# Mutations in a minibinder against a gammaproteobacterial thioredoxin family protein

An arginine on a loop stands out at the site studied here, between a helix and a strand of a thioredoxin family protein from Gammaproteobacteria. The binder was a helical miniprotein of 84 residues. All structures and outcomes were computational predictions, with none confirmed by experiment.

Target sequence: MLMANVLKKSVAIATLSLLGSLSSVYALTFEPFTEAKFNTLKKSNSAFLIDVRADWCPTCKKQHEILKDYQTLNPNSGITVLEVDFDKQKQWVKYFKAPRQSTFALYKGNKQIWFAVAETKSEAIFKQLDAVKVVSK

Starting binder: MTVEEFINIIKELIEEAKTREYDFEELPIQVEVMYDLTMQMFYFEDNGIATEEQLEEIKKELQILYDLIDKKKDAIGFYDKVNQ

Predicted complex (target, then binder):
């Protein structure tokens, strides 16, 4: 009978230790491209997708639907999508060497993992995103 | 290079792309060509060299060319070979 309170405290300490090991993870998010955010994501060794796009671009709309599907299916991917405006951010279109709207450049920190133009096959996109998503193992 | 010469070059590349087959080693070269064409269009736009009408024609012709190249990429199973 005397050890019940000690056992509860020990379990609480172990539980608290497990909670302290969790980091915040997010579903795939969409943000306007900025140099500041790009540099922050590189420095923190984060997973992010450069999406060179325009609202009028039909291929870009199809790609956005695929990314939204990934967001729903993967609530903890930790991937940021940085949307580069093809028409207004030409200096960044040049920097990423994007030949057209619908260009993807996938990064983990400073490393470019994948570069694709006009990709619209969900399986191909998901495979690449799965390779860089946050792994809770 | 003049704007008219540039438009004619794009049109010639379109005609080539209609019949030419591209293998796995040639596709990265075509992506670089597409990039160079886009950079030339930006140069004409940013420096006021092309009229609004000429820019609209350039954009239209580049869209046609890029869609043809993308179709050739799909026809050779580029992603299937990369995934093996």
């Amino acid at each position: 009978m005397l050890m019940a309170n000690v056992l509860k405290k020990s379990v609480a300490i172990a539980t608290l230790s497990l909670l302290g090991s969790l980091s915040s993870v997010y579903a795939l998010t969409f943000e306007p491209f900025t140099e500041a955010k790009f540099n922050t994501l590189k420095k923190s060794n984060s997973a992010f997708l450069i999406d060179v796009r325009a609202d009028w671009c039909p291929t870009c709309k199809k790609q956005h639907e695929i990314l939204k599907d990934y967001q729903t299916l993967n609530p903890n991917s930790g991937i940021t999508v940085l949307e580069v405006d093809f028409d207004k951010q030409k200096q960044w279109v040049k920097y990423f060497k994007a030949p057209r709207q619908s260009t993807f450049a996938l990064y983990k920190g400073n490393k470019q993992i994948w570069f694709a133009v006009a990709e619209t096959k969900s399986e191909a996109i998901f495979k690449q995103l799965d390779a860089v998503k946050v792994v809770s193992k | 290079m003049t704007v008219e010469e540039f438009i004619n070059i794009i049109k010639e590349l379109i005609e080539e792309a209609k019949t030419r087959e591209y293998d796995f080693e040639e596709l990265p070269i075509q992506v670089e060509v597409m990039y160079d064409l886009t950079m030339q269009m930006f140069y004409f736009e940013d420096n006021g060299i092309a009229t609004e009408e000429q820019l609209e024609e350039i954009k239209k012709e580049l869209q046609i060319l890029y869609d043809l190249i993308d179709k050739k990429k799909d026809a050779i199973g580029f992603y299937d070979k990369v995934n093996q």

That arginine, R100, initially formed salt bridges with D67 and D70 on binder helix 3. Binder helix 2 lay against the target's F86, K90, V93, K94, K97 and P99, while helix 4 reached toward the strand spanning I113 to V117. Each step mutated the running best and was compared with it.

## Step 1: Y35F

Y35F strengthened predicted binding and was carried forward. On binder helix 2, the tyrosine had rested against target K97 and P99; phenylalanine also reached K94. Proline and the hydrocarbon stems of lysines probably suited a ring without a hydroxyl.

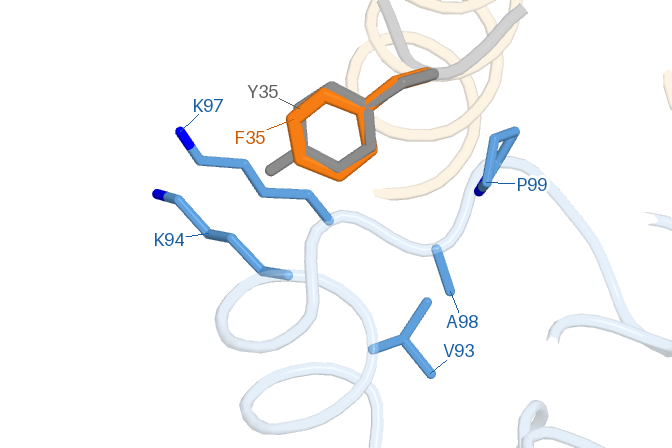
Y35F beside target K94, K97 and P99, with the old side chain gray, the new one orange and target residues blue. In every panel, a dashed line is a polar contact in that particular model; some don't hold up in repeat predictions, and the text doesn't count them.

## Step 2: F35K + T38M + Y66F

With F35K + T38M + Y66F, predicted binding was far weaker, and the binder could not be placed reliably. Lysine may have been repelled by target K94 and K97, while methionine removed the helix 2 hydroxyl that had bonded to the target's P99 backbone. No mutation was isolated.

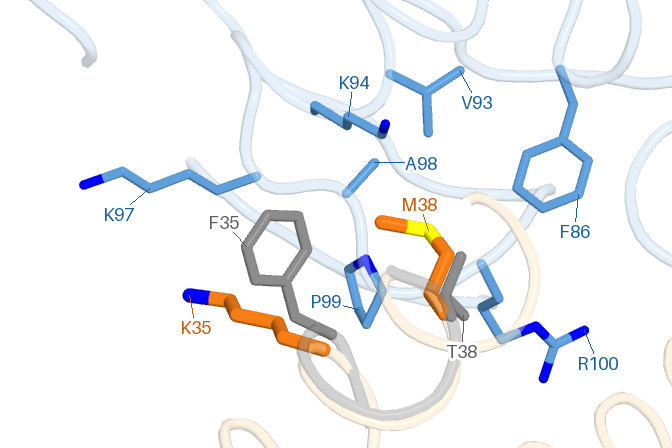
F35K and T38M near target F86, K94, K97 and P99.

## Step 3: E32D + F35A + D46E

E32D + F35A + D46E weakened predicted binding greatly. Alanine kept only target P99 among the ring's partners, and binder residue 46 moved its salt bridge from K90 to K94. Residue 32 made no lasting contact either way. The lost ring was a plausible, unproven cause.

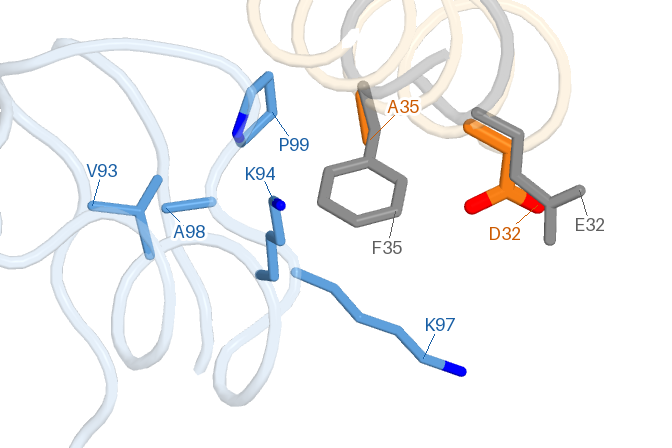
F35A and E32D, with target K94, K97 and P99.

## Step 4: F35L + F42W + D67E

F35L + F42W + D67E made predicted binding much weaker, leaving no trustworthy pose. On helix 2, F42 had nestled against target F86, K90 and V93, where tryptophan may have been too bulky. The other mutations could also have contributed.

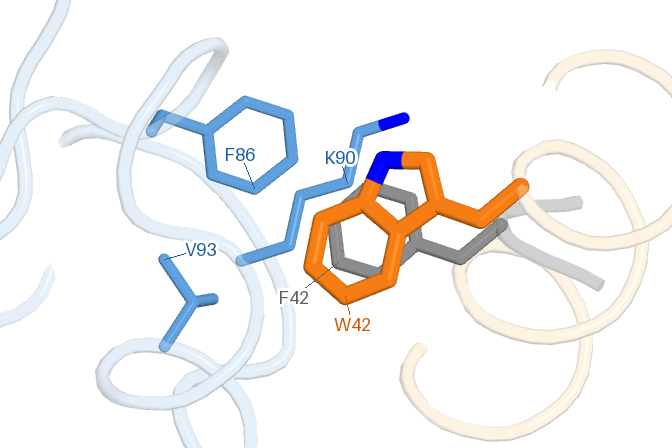
F42W beside target F86, K90 and V93.

## Step 5: Y66W + N83D

Predicted binding was essentially unchanged by Y66W + N83D, so neither was kept. Tryptophan on helix 3 retained target R100 and added Q101. On helix 4, aspartate gave up N83's contact with target W114 and hydrogen bond to the F115 backbone, only grazing I113. Gain and loss may have cancelled.

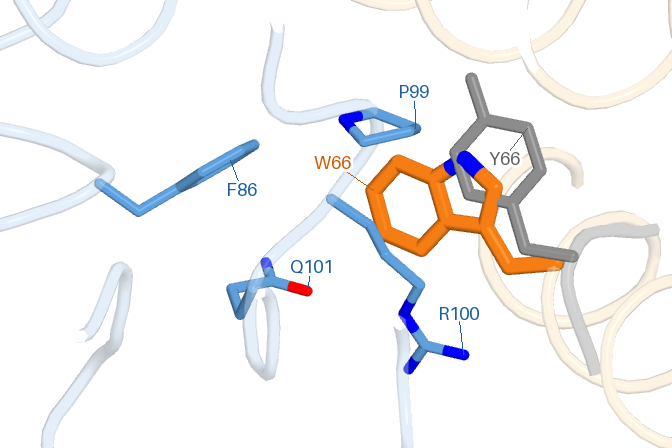
Y66W near target R100 and Q101.

## Step 6: Q63K + D70A + N83E

Q63K + D70A + N83E gave far weaker predicted binding and an uncertain placement. The set put a positive charge near target R100, removed an acid paired with it and replaced the amide bonded to F115. Poorer charge matching was one possible reason.

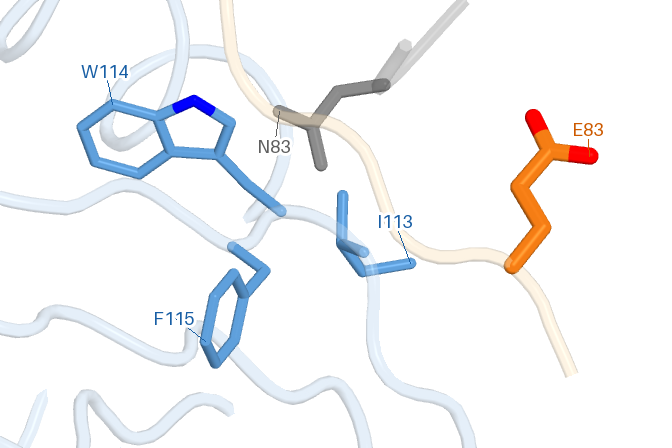
N83E, laid onto the earlier design's pose, by target I113, W114 and F115.

## Step 7: Y66F + D74A

Predicted binding grew stronger with Y66F + D74A, and both were carried forward. Phenylalanine still lay against target R100. D74, on helix 3, had paired with target K121 but also sat near the negative E119; alanine did neither. Relieved repulsion may have helped, though the mutations were not separated.

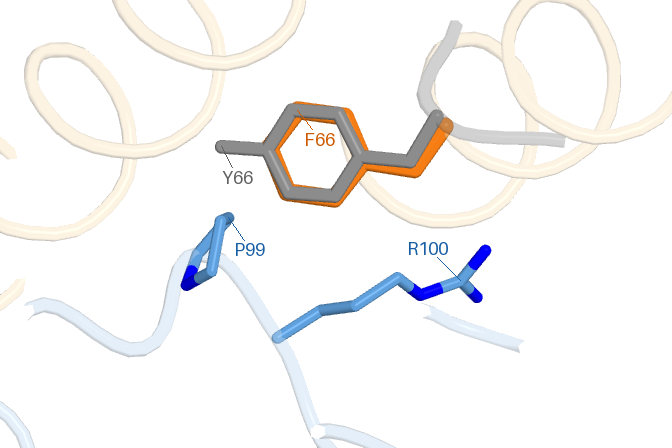
Y66F beside target P99 and R100.

## Step 8: I9E + Q63N

I9E + Q63N left predicted binding about level and was not kept. Residue 9, on helix 1, had no lasting target contact. Q63 had only brushed target W56 and R100, whereas asparagine hydrogen-bonded to R100, and binder Y79 gained F115 and A116. These additions brought no net benefit.

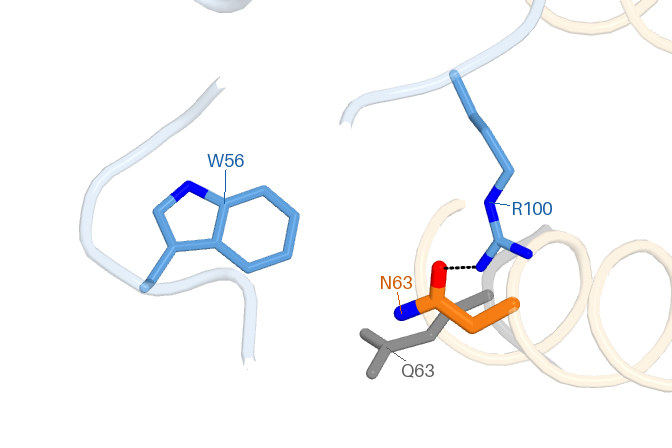
Q63N with target W56 and R100.

## Step 9: F42R

F42R alone weakened predicted binding sharply. Arginine held none of the ring's contacts with target F86, K90 and V93, the pose shifted, and binder T38 lost F86. A positive charge probably fitted poorly on this nonpolar patch beside a lysine.

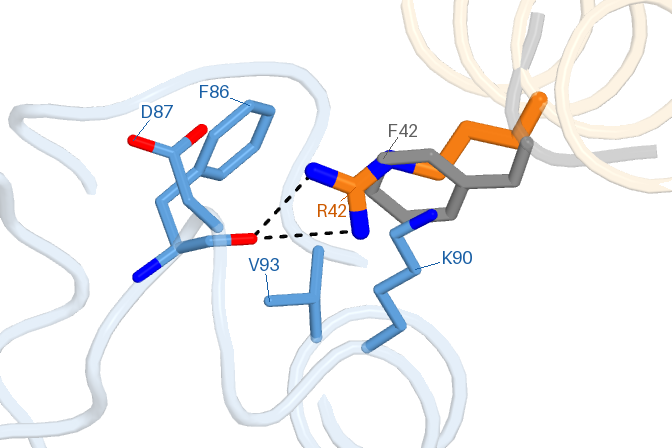
F42R near target F86, K90 and V93.

## Step 10: D46E + D70S + K73L

After D46E + D70S + K73L, predicted binding was much weaker. The binder adopted another pose, in which none of the new residues steadily touched the target. Gone were the salt bridges from D46 to target K90 and from D70 to R100, along with K73's hydrogen bond to the V117 backbone.

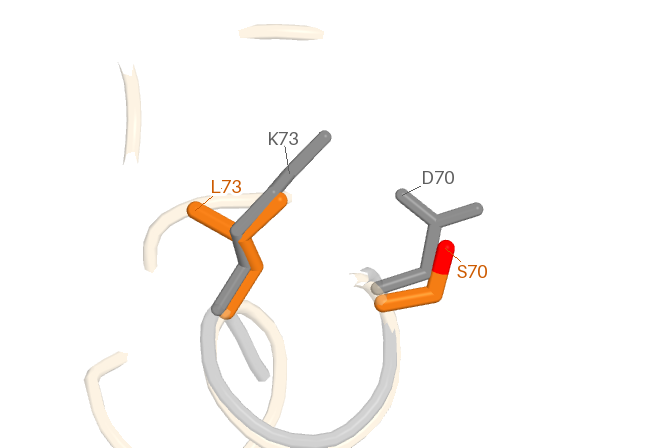
D70S and K73L, with the old binder laid onto the new pose and no target residue close enough to draw.

## Step 11: F35W + D70Y + K73R

F35W + D70Y + K73R produced far weaker predicted binding, with no dependable pose. Residue 35, by now also touching target A98, became bulkier, and residue 70 lost the charge that complemented R100. The individual effects could not be told apart.

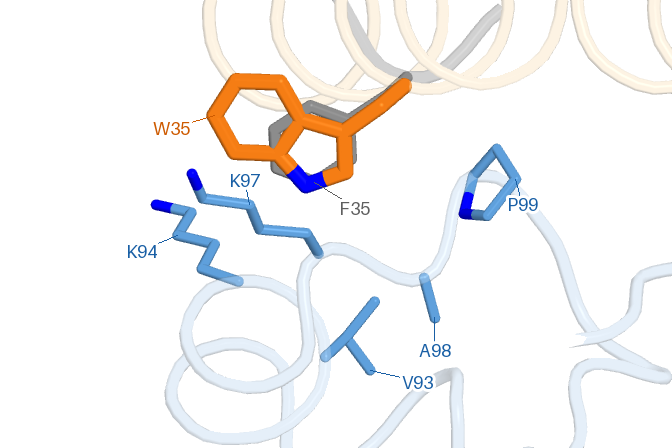
F35W by target K94, K97, A98 and P99.

## Step 12: T38N + Y79L + V82G

Predicted binding fell steeply with T38N + Y79L + V82G, and placement became unreliable. Threonine had combined packing on target F86 with its bond to P99, which asparagine may not have reproduced. Helix 4 also lost a ring beside target E119 and gained a potentially destabilizing glycine.

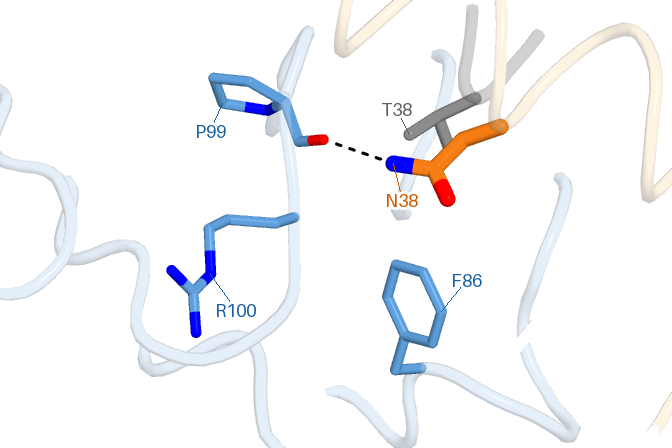
T38N near target F86, P99 and R100.

## Step 13: F35W

On its own, F35W made predicted binding far weaker. Tryptophan touched the same target residues, K94, K97, A98 and P99, and binder M41 even gained F86, so the contacts did not explain the drop. Since tyrosine also trailed phenylalanine, extra size or polarity may have been unwelcome.

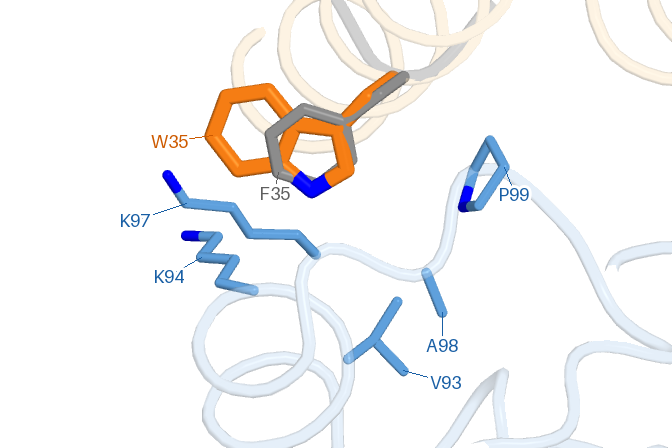
F35W against target K94, K97, A98 and P99.

## Step 14: D70W

D70W greatly weakened predicted binding. Tryptophan packed against target V117 and A118 and bonded to the A118 backbone, but the salt bridge to R100 disappeared. The new contacts apparently could not replace that charge pair, although bulk may also have mattered.

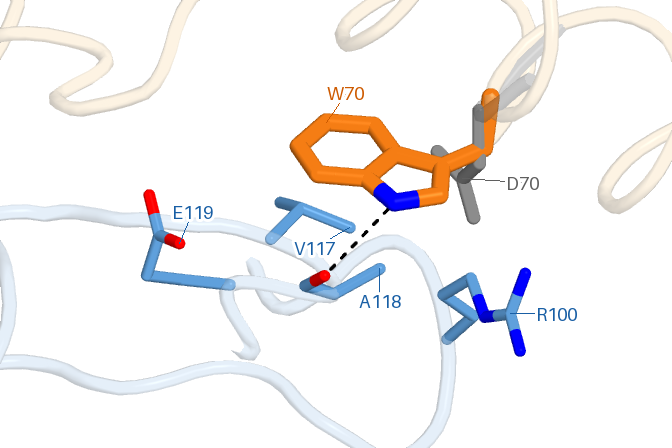
D70W among target R100, V117 and A118.

## Step 15: F35K + D70T

F35K + D70T left predicted binding far weaker and the pose unresolved. It removed both the ring against target P99 and an acid paired with R100, each at a position already sensitive to a single mutation.

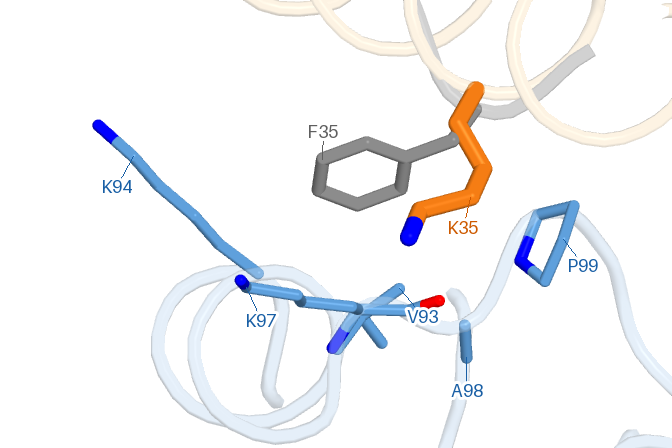
F35K, laid onto the earlier design's pose, near target K94, K97 and P99.

## Step 16: P28A + Q63N + K73Q

P28A + Q63N + K73Q yielded stronger predicted binding and became the running best. N63 again bonded to target R100 and binder Y79 gained F115 and A116, while residue 73 lost its bond to V117. Residue 28 made no steady contact, though alanine may have stabilized helix 2. Q63N had brought no gain alongside I9E, so the credit remained unassigned.

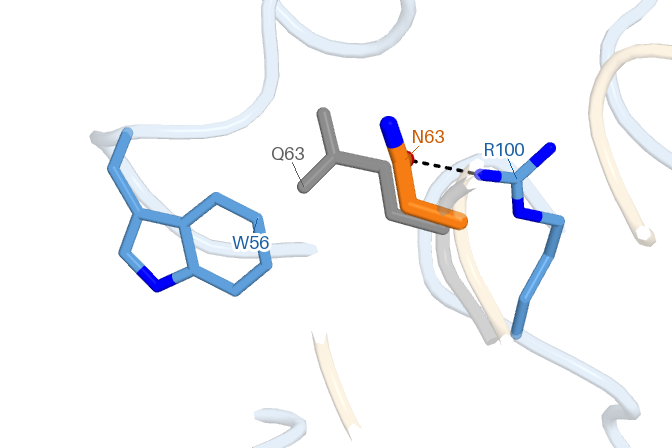
Q63N beside target W56 and R100.

## Step 17: M41N + F42Y + A74P

Predicted binding was much weaker for M41N + F42Y + A74P, which lacked a credible pose. Binder M41 and F42 had both covered target F86, and their replacements added polarity there. Proline may also have distorted helix 3.

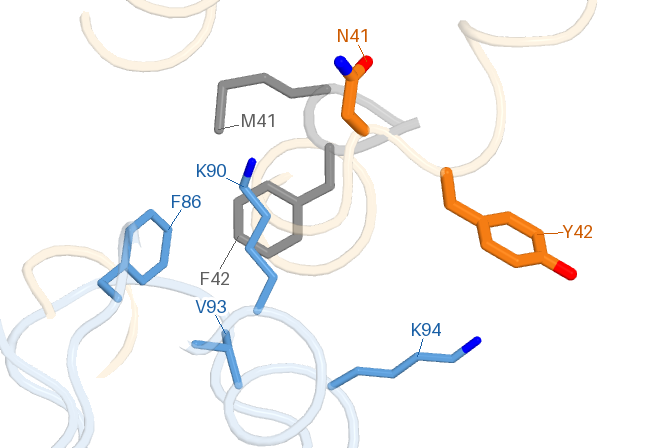
F42Y and M41N, laid onto the earlier design's pose, near target F86, K90 and V93.

## Step 18: D67E

D67E weakened predicted binding. Although the charge was preserved, the salt bridge to target R100 was lost, as was binder N63's hydrogen bond to it. The longer side chain probably misplaced the carboxylate.

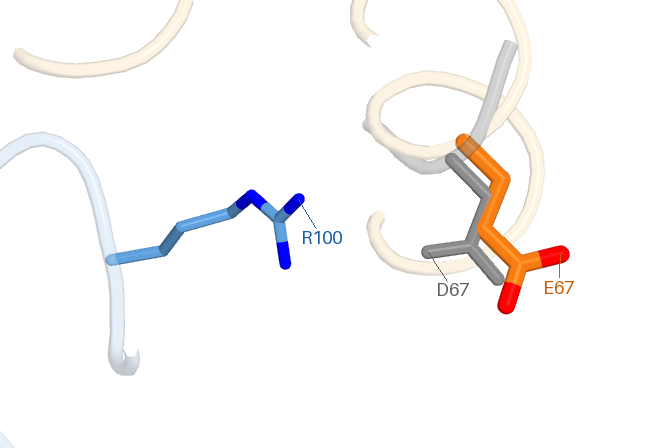
D67E beside target R100.

## The final design and what this target wants

The overall best came from step 16 and carried P28A + Y35F + Q63N + Y66F + K73Q + D74A. Its modelled interface was confident, and its predicted binding was far stronger than the starting binder's.

Final binder: MTVEEFINIIKELIEEAKTREYDFEELAIQVEVMFDLTMQMFYFEDNGIATEEQLEEIKKELNILFDLIDKKQAAIGFYDKVNQ

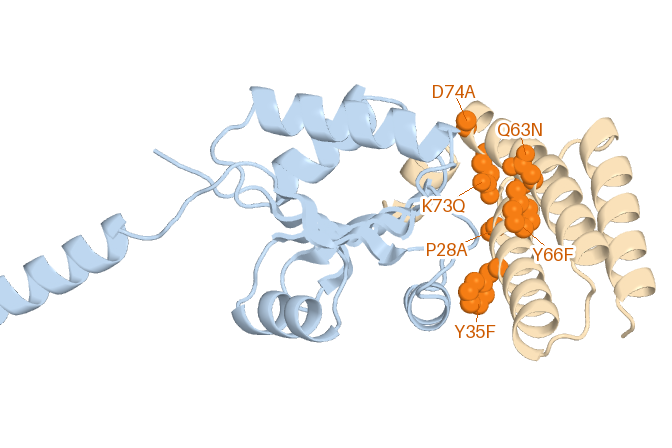
The final complex, with the target pale blue, the binder pale orange and side chains that differ from the start as orange spheres.

The predictions favored phenylalanine at binder position 35, against target K94, K97, A98 and P99, and at 42, against F86, K90 and V93. Around target R100 they favored aspartates at 67 and 70, accompanied by a ring at 66 and N63's hydrogen bond. Other binder contacts were retained but never tested singly: T38 bonding to the P99 backbone, E45 and D46 pairing with K90, and Y79 and N83 lying along the target's strand.

The predictions argued against tryptophan or tyrosine at 35, arginine at 42, glutamate at 67 and tryptophan at 70. Every variant that gave up D70 was modelled to bind far more weakly, whereas the polar contacts of K73 and D74 proved dispensable. Closely fitting nonpolar rings and short acids facing R100 were favored over extra bulk.